# Designing a minibinder for a bacterial NTR domain

An asparagine flanked by two phenylalanines, just beyond a pair of cysteines, is the landmark of this site on a bacterial NTR domain-containing protein. The binder set against it is a 70-residue miniprotein. Every structure and outcome here is a computational prediction, untested by experiment.

Target sequence: MAFLALAALLAATHASACQCFNFSRAEIVQRADIVFEGTVAAVTVARGQVQATIDVQRLEKGPDLTSITLLTPASAAACGVSFRVPQRVIVAARRDGRVWRTDLCMALALRPLPFVPSR

Starting binder: DIYYYDKDGYSMVVIKEEEEDYYVFEVILYNKETGRWFYMMDFIPKSEEIEIEEKIEELFEEAKEKLENQ

Here is the predicted structure of the unmutated complex.
């Protein structure tokens, strides 16, 4: 009884998954170090991270780069962004040392309102 | 599968995806008056019995609490 009840309790605990809190587009732009529209040119996956190289086509905020390489988690559960080649994207990213990082929450905040989930 | 749920001035979209061992629920809740929103992902082992209508209501109440308490 006790072992079965404990096992059921442990099985009922949810693994942490991506949650995006209520940040507006304006708040994400304020927090980001770069915001741009571009086309994904290359994607590689290693060590649980996705590395995406994007040709910058329109800069909204940040340094005037023509190409940028981003890191994002490889899994959606860790709020990773799924990039494809080619793909037109709007991205907000933060500088973390020598790398640029983005995630699903920043991507979702950049979508027009009201929004419908897209694949 | 995509489920739409409207209640109390909110619109919710739930996308149910099937994986090998889990169902994955992606939830977007939108407050129609303020434009504020919340996203969450939840996954459920296929071994659990889930009544979809009850699950949708549970997701709604959880997402609403998270949205309004942040």
């Amino acid at each position: 009884m006790a072992f079965l009840a404990l096992a059921a309790l442990l099985a009922a605990t949810h693994a942490s998954a991506c949650q995006c809190f209520n940040f507006s587009r304006a708040e994400i732009v304020q927090r980001a170090d770069i915001v741009f529209e571009g086309t994904v040119a290359a994607v590689t996956v290693a060590r649980g991270q996705v590395q995406a190289t994007i040709d910058v086509q329109r800069l909204e905020k940040g340094p005037d780069l023509t190409s940028i390489t981003l890191l994002t988690p490889a899994s959606a559960a860790a709020c990773g962004v799924s990039f494809r080649v080619p793909q037109r994207v709007i991205v907000a990213a933060r500088r973390d040392g020598r790398v640029w990082r983005t995630d699903l929450c920043m991507a979702l905040a950049l979508r027009p309102l009201p929004f419908v989930p897209s694949r | 599968d995509i489920y739409y749920y409207d209640k109390d001035g909110y619109s919710m979209v739930v996308i149910k995806e099937e994986e090998e061992d889990y169902y994955v629920f992606e939830v977007i809740l939108y407050n129609k008056e303020t434009g504020r929103w919340f996203y969450m992902m939840d996954f459920i082992p296929k071994s659990e019995e889930i009544e979809i209508e009850e699950k949708i209501e549970e997701l709604f109440e959880e997402a609403k609490e998270k949205l309004e308490n942040q």

Each round mutates the parent sequence, meaning the best design so far, and is judged against it. Mutations always belong to the binder. At the outset, the binder has no reliably modelled position on the target.

## The binder's sheet

Round 1. Is it true that V13M+I44L would leave predicted binding unaffected?

Result: Yes, essentially unaffected. These mutations, in the binder's second and fourth strands, trade one hydrophobic side chain for another. The complex remains undefined, and the parent sequence stays.

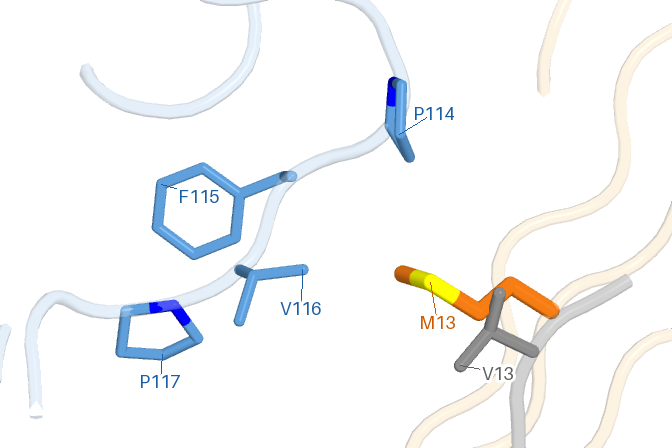
V13M near target P114, F115, V116 and P117, with the old side chain gray, the new one orange and target residues blue. These views use one predicted model apiece and draw its polar contacts as dashes; a bond that most other predictions lack is treated as absent in the text.

Round 2. Does the I28F+F38E variant retain less predicted affinity than the parent sequence?

Result: Yes, it retains less. The third strand gains an aromatic ring, while the fourth exchanges one for a negative charge. With no dependable placement before or after, neither mutation can be singled out, and both are dropped.

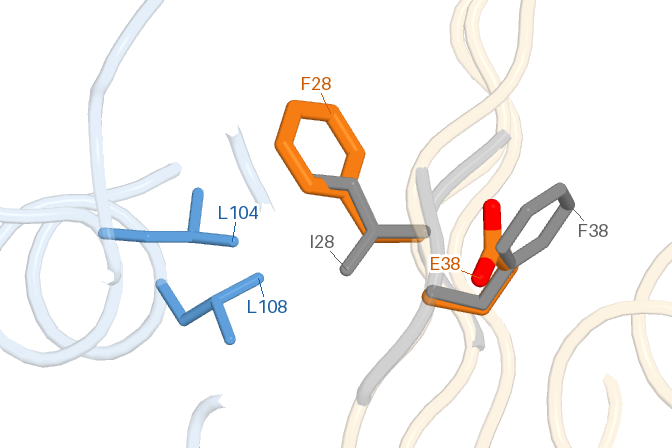
I28F+F38E near target L104 and L108, with the old binder overlaid on the new pose.

Round 3. Would the Y39A variant be expected to bind less well than the parent sequence?

Result: Yes, less well. Cutting this fourth-strand tyrosine back to a methyl group removes a broad surface that could serve folding or binding. No trustworthy contacts are available to say which, and Y39 stays.

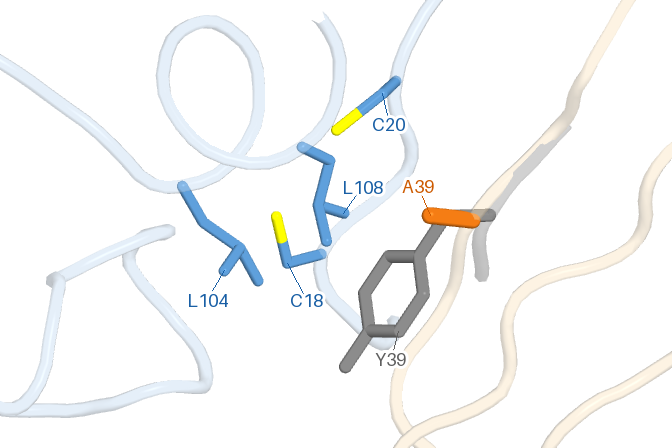
Y39A near target C18, C20, L104 and L108.

Round 4. Claim: F38W+M41Y is a better predicted binder than the parent sequence. Agree or disagree?

Result: Disagree; it is predicted to bind worse. Added aromatic bulk on the fourth strand still yields no settled complex, so contacts cannot explain the decline. The pair is discarded.

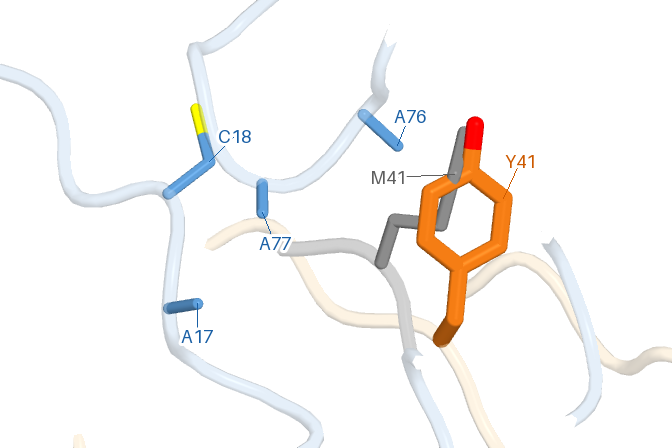
M41Y near target A17, C18, A76 and A77.

Round 5. Is the effect of W37N+M41N on predicted affinity positive, negative, or null?

Result: Positive, and large. A well-defined complex appears, with the binder's fourth strand running along the target. Binder N37 pairs its backbone with that of target N22 and also hydrogen-bonds to that residue's side chain. Its own side chain bonds to the backbone of target N22 and F23, nestling against both.

Further along, binder N41 lies against target C18 and pairs with it backbone to backbone, while its amide reaches the backbone of target C18 and A76. Asparagine can both donate and accept hydrogen bonds, which plausibly suits exposed backbone better than the bulky, largely nonpolar residues it replaces. This round cannot divide the credit, and both mutations enter the parent sequence.

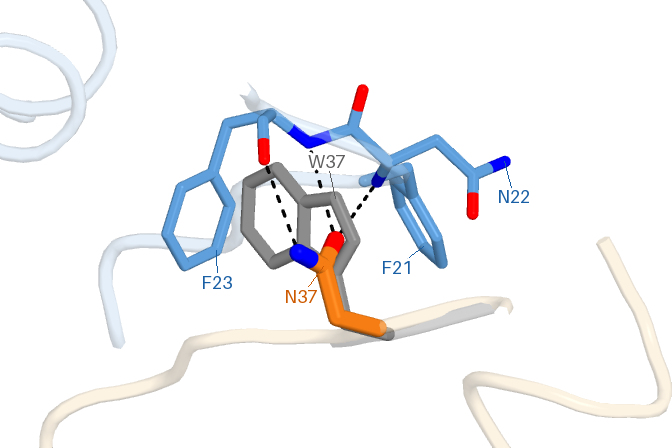
W37N beside target F21, N22 and F23, with the old binder overlaid on the new pose.

## Around the fourth strand

Round 6. Is it true that D6E+V13A+R36K would leave predicted binding unaffected?

Result: No, predicted binding would rise. Binder V13 touches target P114 and V116, whereas the smaller A13 meets F115. Binder K36 rests against target N22, which the arginine only grazes. Position 6, in the first strand, makes no lasting contact in either form.

Elsewhere, binder I28 picks up target P114 and F115, and binder Q70 gains a hydrogen bond to target N22. Less bulk at position 13 may let the target's proline-containing loop settle closer, though no mutation is tested alone. All three are carried forward.

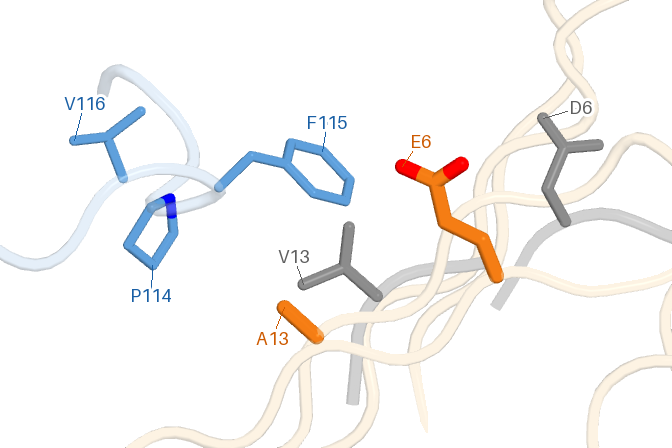
V13A and D6E, shown with target P114, F115 and V116.

Round 7. Does the K36Y+F43W variant retain less predicted affinity than the parent sequence?

Result: Yes, much less. In the parent, binder K36 leans on target N22 and binder F43 covers target A76 and A77. With bulkier rings at both ends of this stretch, the binder no longer docks convincingly. Crowding at either position could be responsible, and neither mutation is kept.

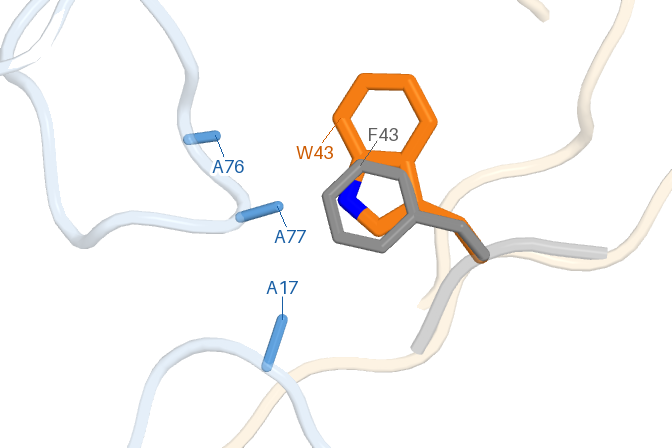
F43W near target A17, A76 and A77, with the variant overlaid on the parent's pose.

Round 8. Would M40N+E62K+K66Y be expected to bind less well than the parent sequence?

Result: Yes, less well. Binder M40 contacts target S16, while N40 meets Q19 instead. On the binder's helix, E62 brushes target S16 and K62 makes no steady contact. Binder K66 lies against target Q19, but Y66 only skims Q19 and F21. Looser helix contact may contribute, as may losing the hydrophobic methionine. The parent sequence is unchanged.

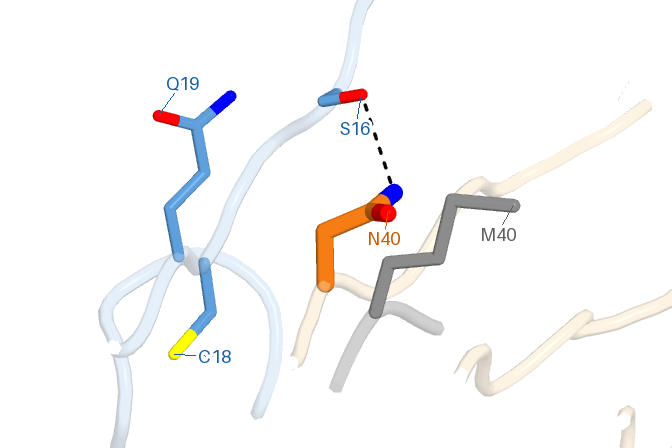
M40N beside target S16, C18 and Q19.

## Facing target N22 and F23

Round 9. Claim: N37D is a better predicted binder than the parent sequence. Agree or disagree?

Result: Disagree; it is predicted to bind far worse. The hydrogen-bond network around target N22 and F23 gives way to an uncertain placement. Aspartate has nearly the shape of asparagine, but it is charged and lacks the amide's hydrogen-bond donor. The likely lesson is that a matching size is not enough here, and N37 stays.

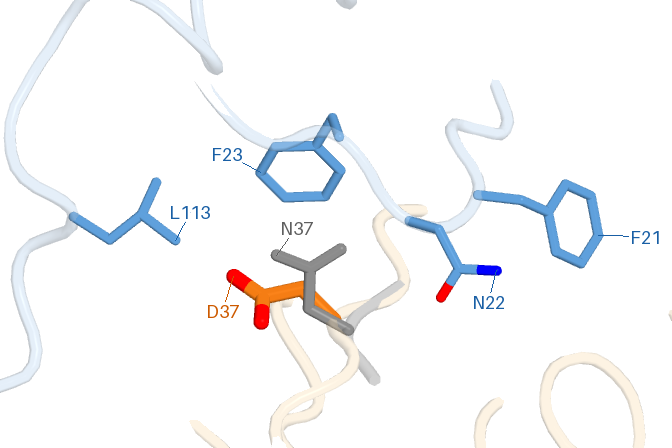
N37D near target F21, N22, F23 and L113, with the variant overlaid on the parent's pose.

Round 10. Is the effect of N37W on predicted affinity positive, negative, or null?

Result: Negative, and large. The restored tryptophan keeps the backbone pairing and other hydrogen bonds with target N22, and it touches target C20, N22 and L113. However, the side-chain bonds to the backbone of target N22 and F23 disappear. Binder Y39 also loses target F23, and binder Q70 loses its bond to target N22.

The new hydrophobic contact apparently cannot replace the small amide's fit. This isolates position 37 as an important part of the gain in round 5, and the reversal is rejected.

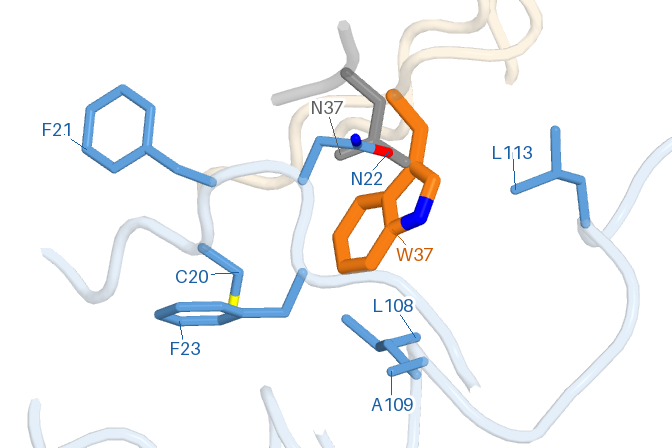
N37W among target C20, F21, N22, F23, L108, A109 and L113.

## The third strand and the helix

Round 11. Is it true that Y30W would leave predicted binding unaffected?

Result: No, predicted binding would drop sharply. Binder Y30, in the third strand, lies against target F115, and with tryptophan the complex loses definition. Aromatic character alone seems insufficient; tyrosine's particular shape or hydroxyl may matter. Y30 is retained.

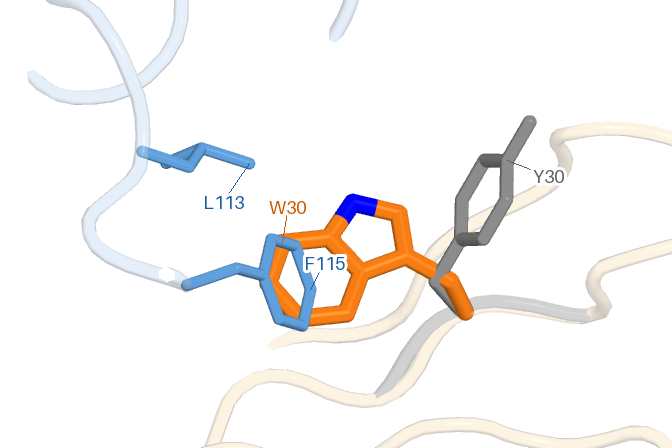
Y30W near target L113 and F115, with the variant overlaid on the parent's pose.

Round 12. Does the E62Y variant retain less predicted affinity than the parent sequence?

Result: No, it holds more. Where the glutamate barely reaches target S16, the tyrosine forms a hydrogen bond with target Q19. Binder K66 meanwhile moves from target Q19 to F21. A long, rigid side chain with a polar tip may help span the gap from helix to target strand. E62Y joins the parent sequence.

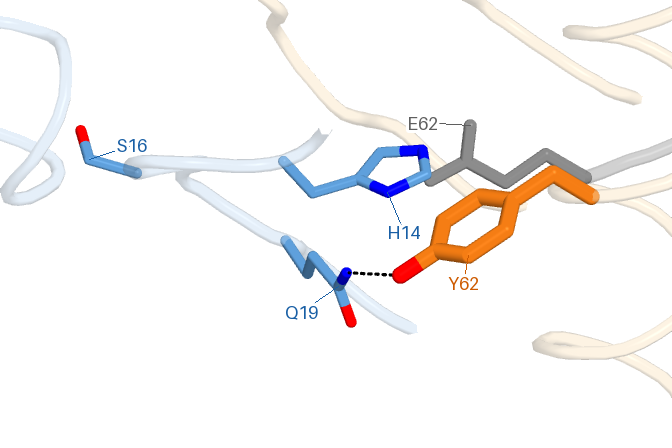
E62Y near target H14, S16 and Q19.

Round 13. Would the I28F variant be expected to bind less well than the parent sequence?

Result: No, it is expected to bind better. Binder I28 contacts target L113, P114 and F115. The phenylalanine keeps the first two and exchanges F115 for L108, in a target helix, while binder A13 gains target P114. The ring probably fills this hydrophobic hollow more completely.

The gain comes even though binder Y62 loses its bond to target Q19. I28F is adopted, although it belonged to a losing pair in round 2, alongside F38E and on a different parent.

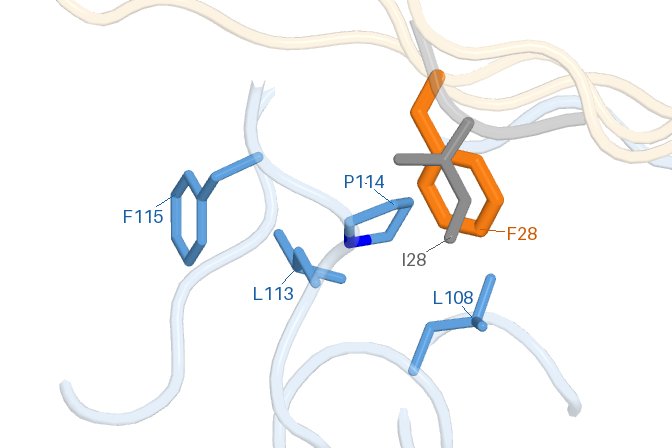
I28F among target L108, L113, P114 and F115.

Round 14. Claim: Y30L is a better predicted binder than the parent sequence. Agree or disagree?

Result: Disagree; it is predicted to bind far worse. Binder Y30 has no persistent target contact in this parent, yet leucine leaves the docking unresolved, so direct contacts do not explain the loss. Since both larger and smaller replacements fare badly, tyrosine may support the binder's own structure. It stays.

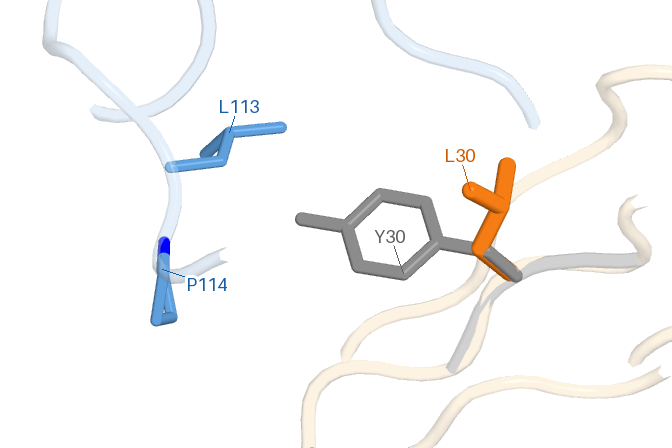
Y30L near target L113 and P114, with the variant overlaid on the parent's pose.

## The periphery and the centre

Round 15. Is the effect of I2L+E6R+E58V on predicted affinity positive, negative, or null?

Result: Negative, and large. Binder I2 only brushes target P114, and neither E6 in the same strand nor E58 in the helix engages the target steadily. Even so, the variant has no reliable placement. The shift in charge or valine's poor fit to helices might matter, but the contacts offer no answer. All three are dropped.

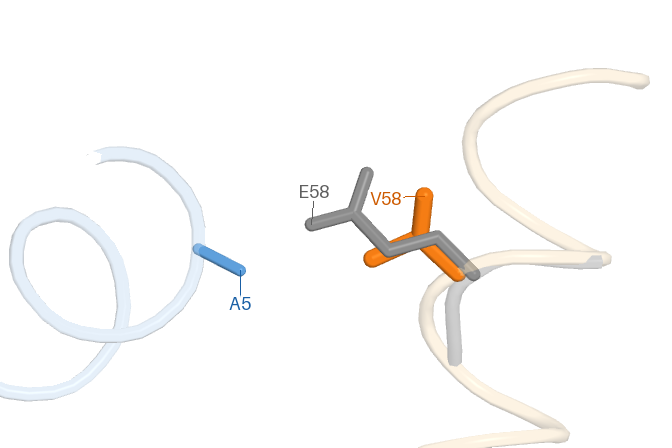
E58V near target A5, with the variant overlaid on the parent's pose.

Round 16. Is it true that N37F would leave predicted binding unaffected?

Result: No, predicted binding would fall steeply. The phenylalanine preserves backbone pairing with target N22 and touches target F23 and L113, and binder Y62 regains its bond to target Q19. The other hydrogen bonds at position 37 vanish, however. As with aspartate and tryptophan, the missing amide is the likely cost, so N37 remains.

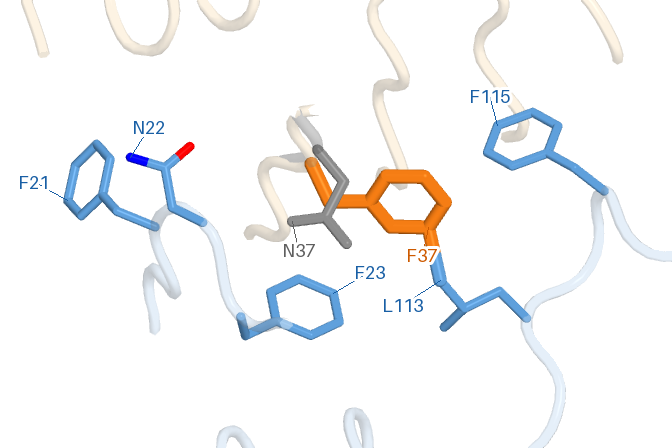
N37F among target F21, N22, F23, L113 and F115.

Round 17. Does the F28L variant retain less predicted affinity than the parent sequence?

Result: Yes, it retains less. Leucine contacts target L113, P114 and F115, just as isoleucine does, and gives up L108. Both aliphatic residues thus trail phenylalanine, suggesting that reaching the target's helix is what counts. F28 is kept.

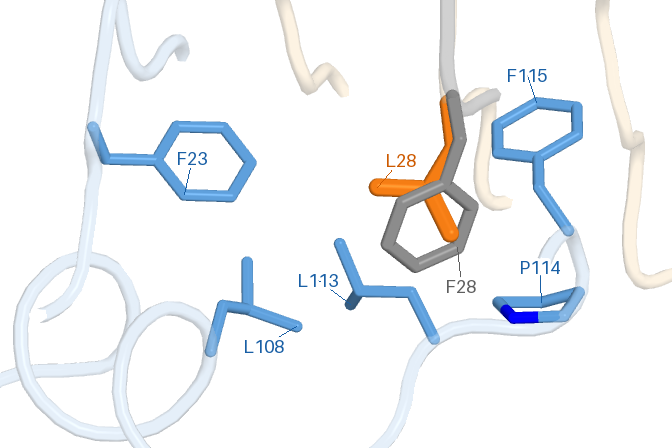
F28L among target F23, L108, L113, P114 and F115.

Round 18. Would F28L+N37W+S47E be expected to bind less well than the parent sequence?

Result: Yes, far less well. The binder shifts on the target, and its L28 meets target F115 and P117 in place of L108, L113 and P114. Binder W37 spreads across target C20, N22, L108, A109 and F115, keeping some bonds to N22 but losing the side-chain bonds to the target backbone. Position 47, in a binder loop, stays out of steady contact.

Binder I15, Y39 and Y62 gain target P117, C18 and Q19 respectively, while binder A13, Y39 and F43 lose target P114, F23 and A76. F28L and N37W each hurt alone, which could account for the outcome without S47E. The variant is discarded.

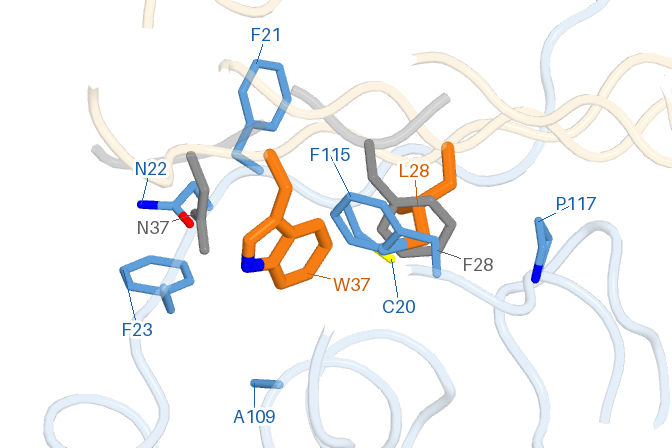
N37W and F28L among target C20, F21, N22, F23, A109, F115 and P117.

## The whole interface

The best design comes from round 13 and carries D6E+V13A+I28F+R36K+W37N+M41N+E62Y. It has a confidently modelled interface and is predicted to bind far better than the starting sequence.

Final binder: DIYYYEKDGYSMAVIKEEEEDYYVFEVFLYNKETGKNFYMNDFIPKSEEIEIEEKIEELFEYAKEKLENQ

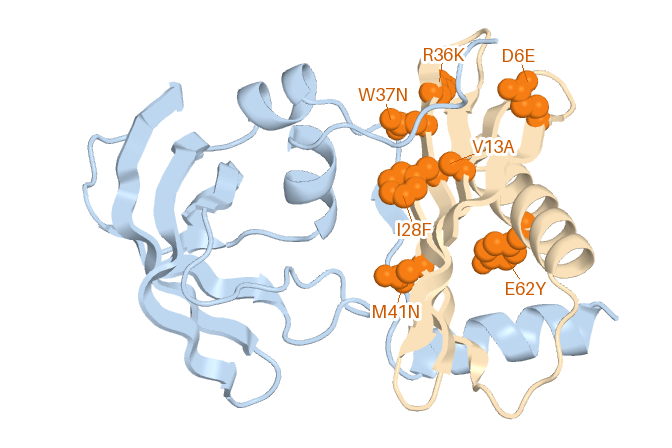
The final complex, with the target pale blue, the binder pale orange and side chains that differ from the start as orange spheres.

The predictions favor a binder strand that pairs with the target's backbone, using binder N41, Y39 and N37 against target C18, C20 and N22. Position 37 has the clearest requirement, a small neutral amide. Asparagine at 41 adds similar bonds to target C18 and A76, though it is never tested alone.

Around this polar spine, the models favor aromatic side chains of the right size. Binder F28 reaches target L108, L113 and P114, with the small A13 also touching P114. Binder Y39 covers target C20, F23, L104 and L108, binder F38 meets target Q19 and F21, and binder F43 caps target A76 and A77. At the rim, binder K36, K66 and Q70 flank target F21 and N22. Tyrosine is also preferred at binder positions 30 and 62, despite having no steady contact in the final complex.

The predictions argue against aspartate or large rings at 37, aliphatic residues at 28, alanine at 39, tryptophan or leucine at 30, and enlarging 36 and 43 together. Above all, they favor preserving the hydrogen bonds to the target's backbone over trading them for more hydrophobic contact.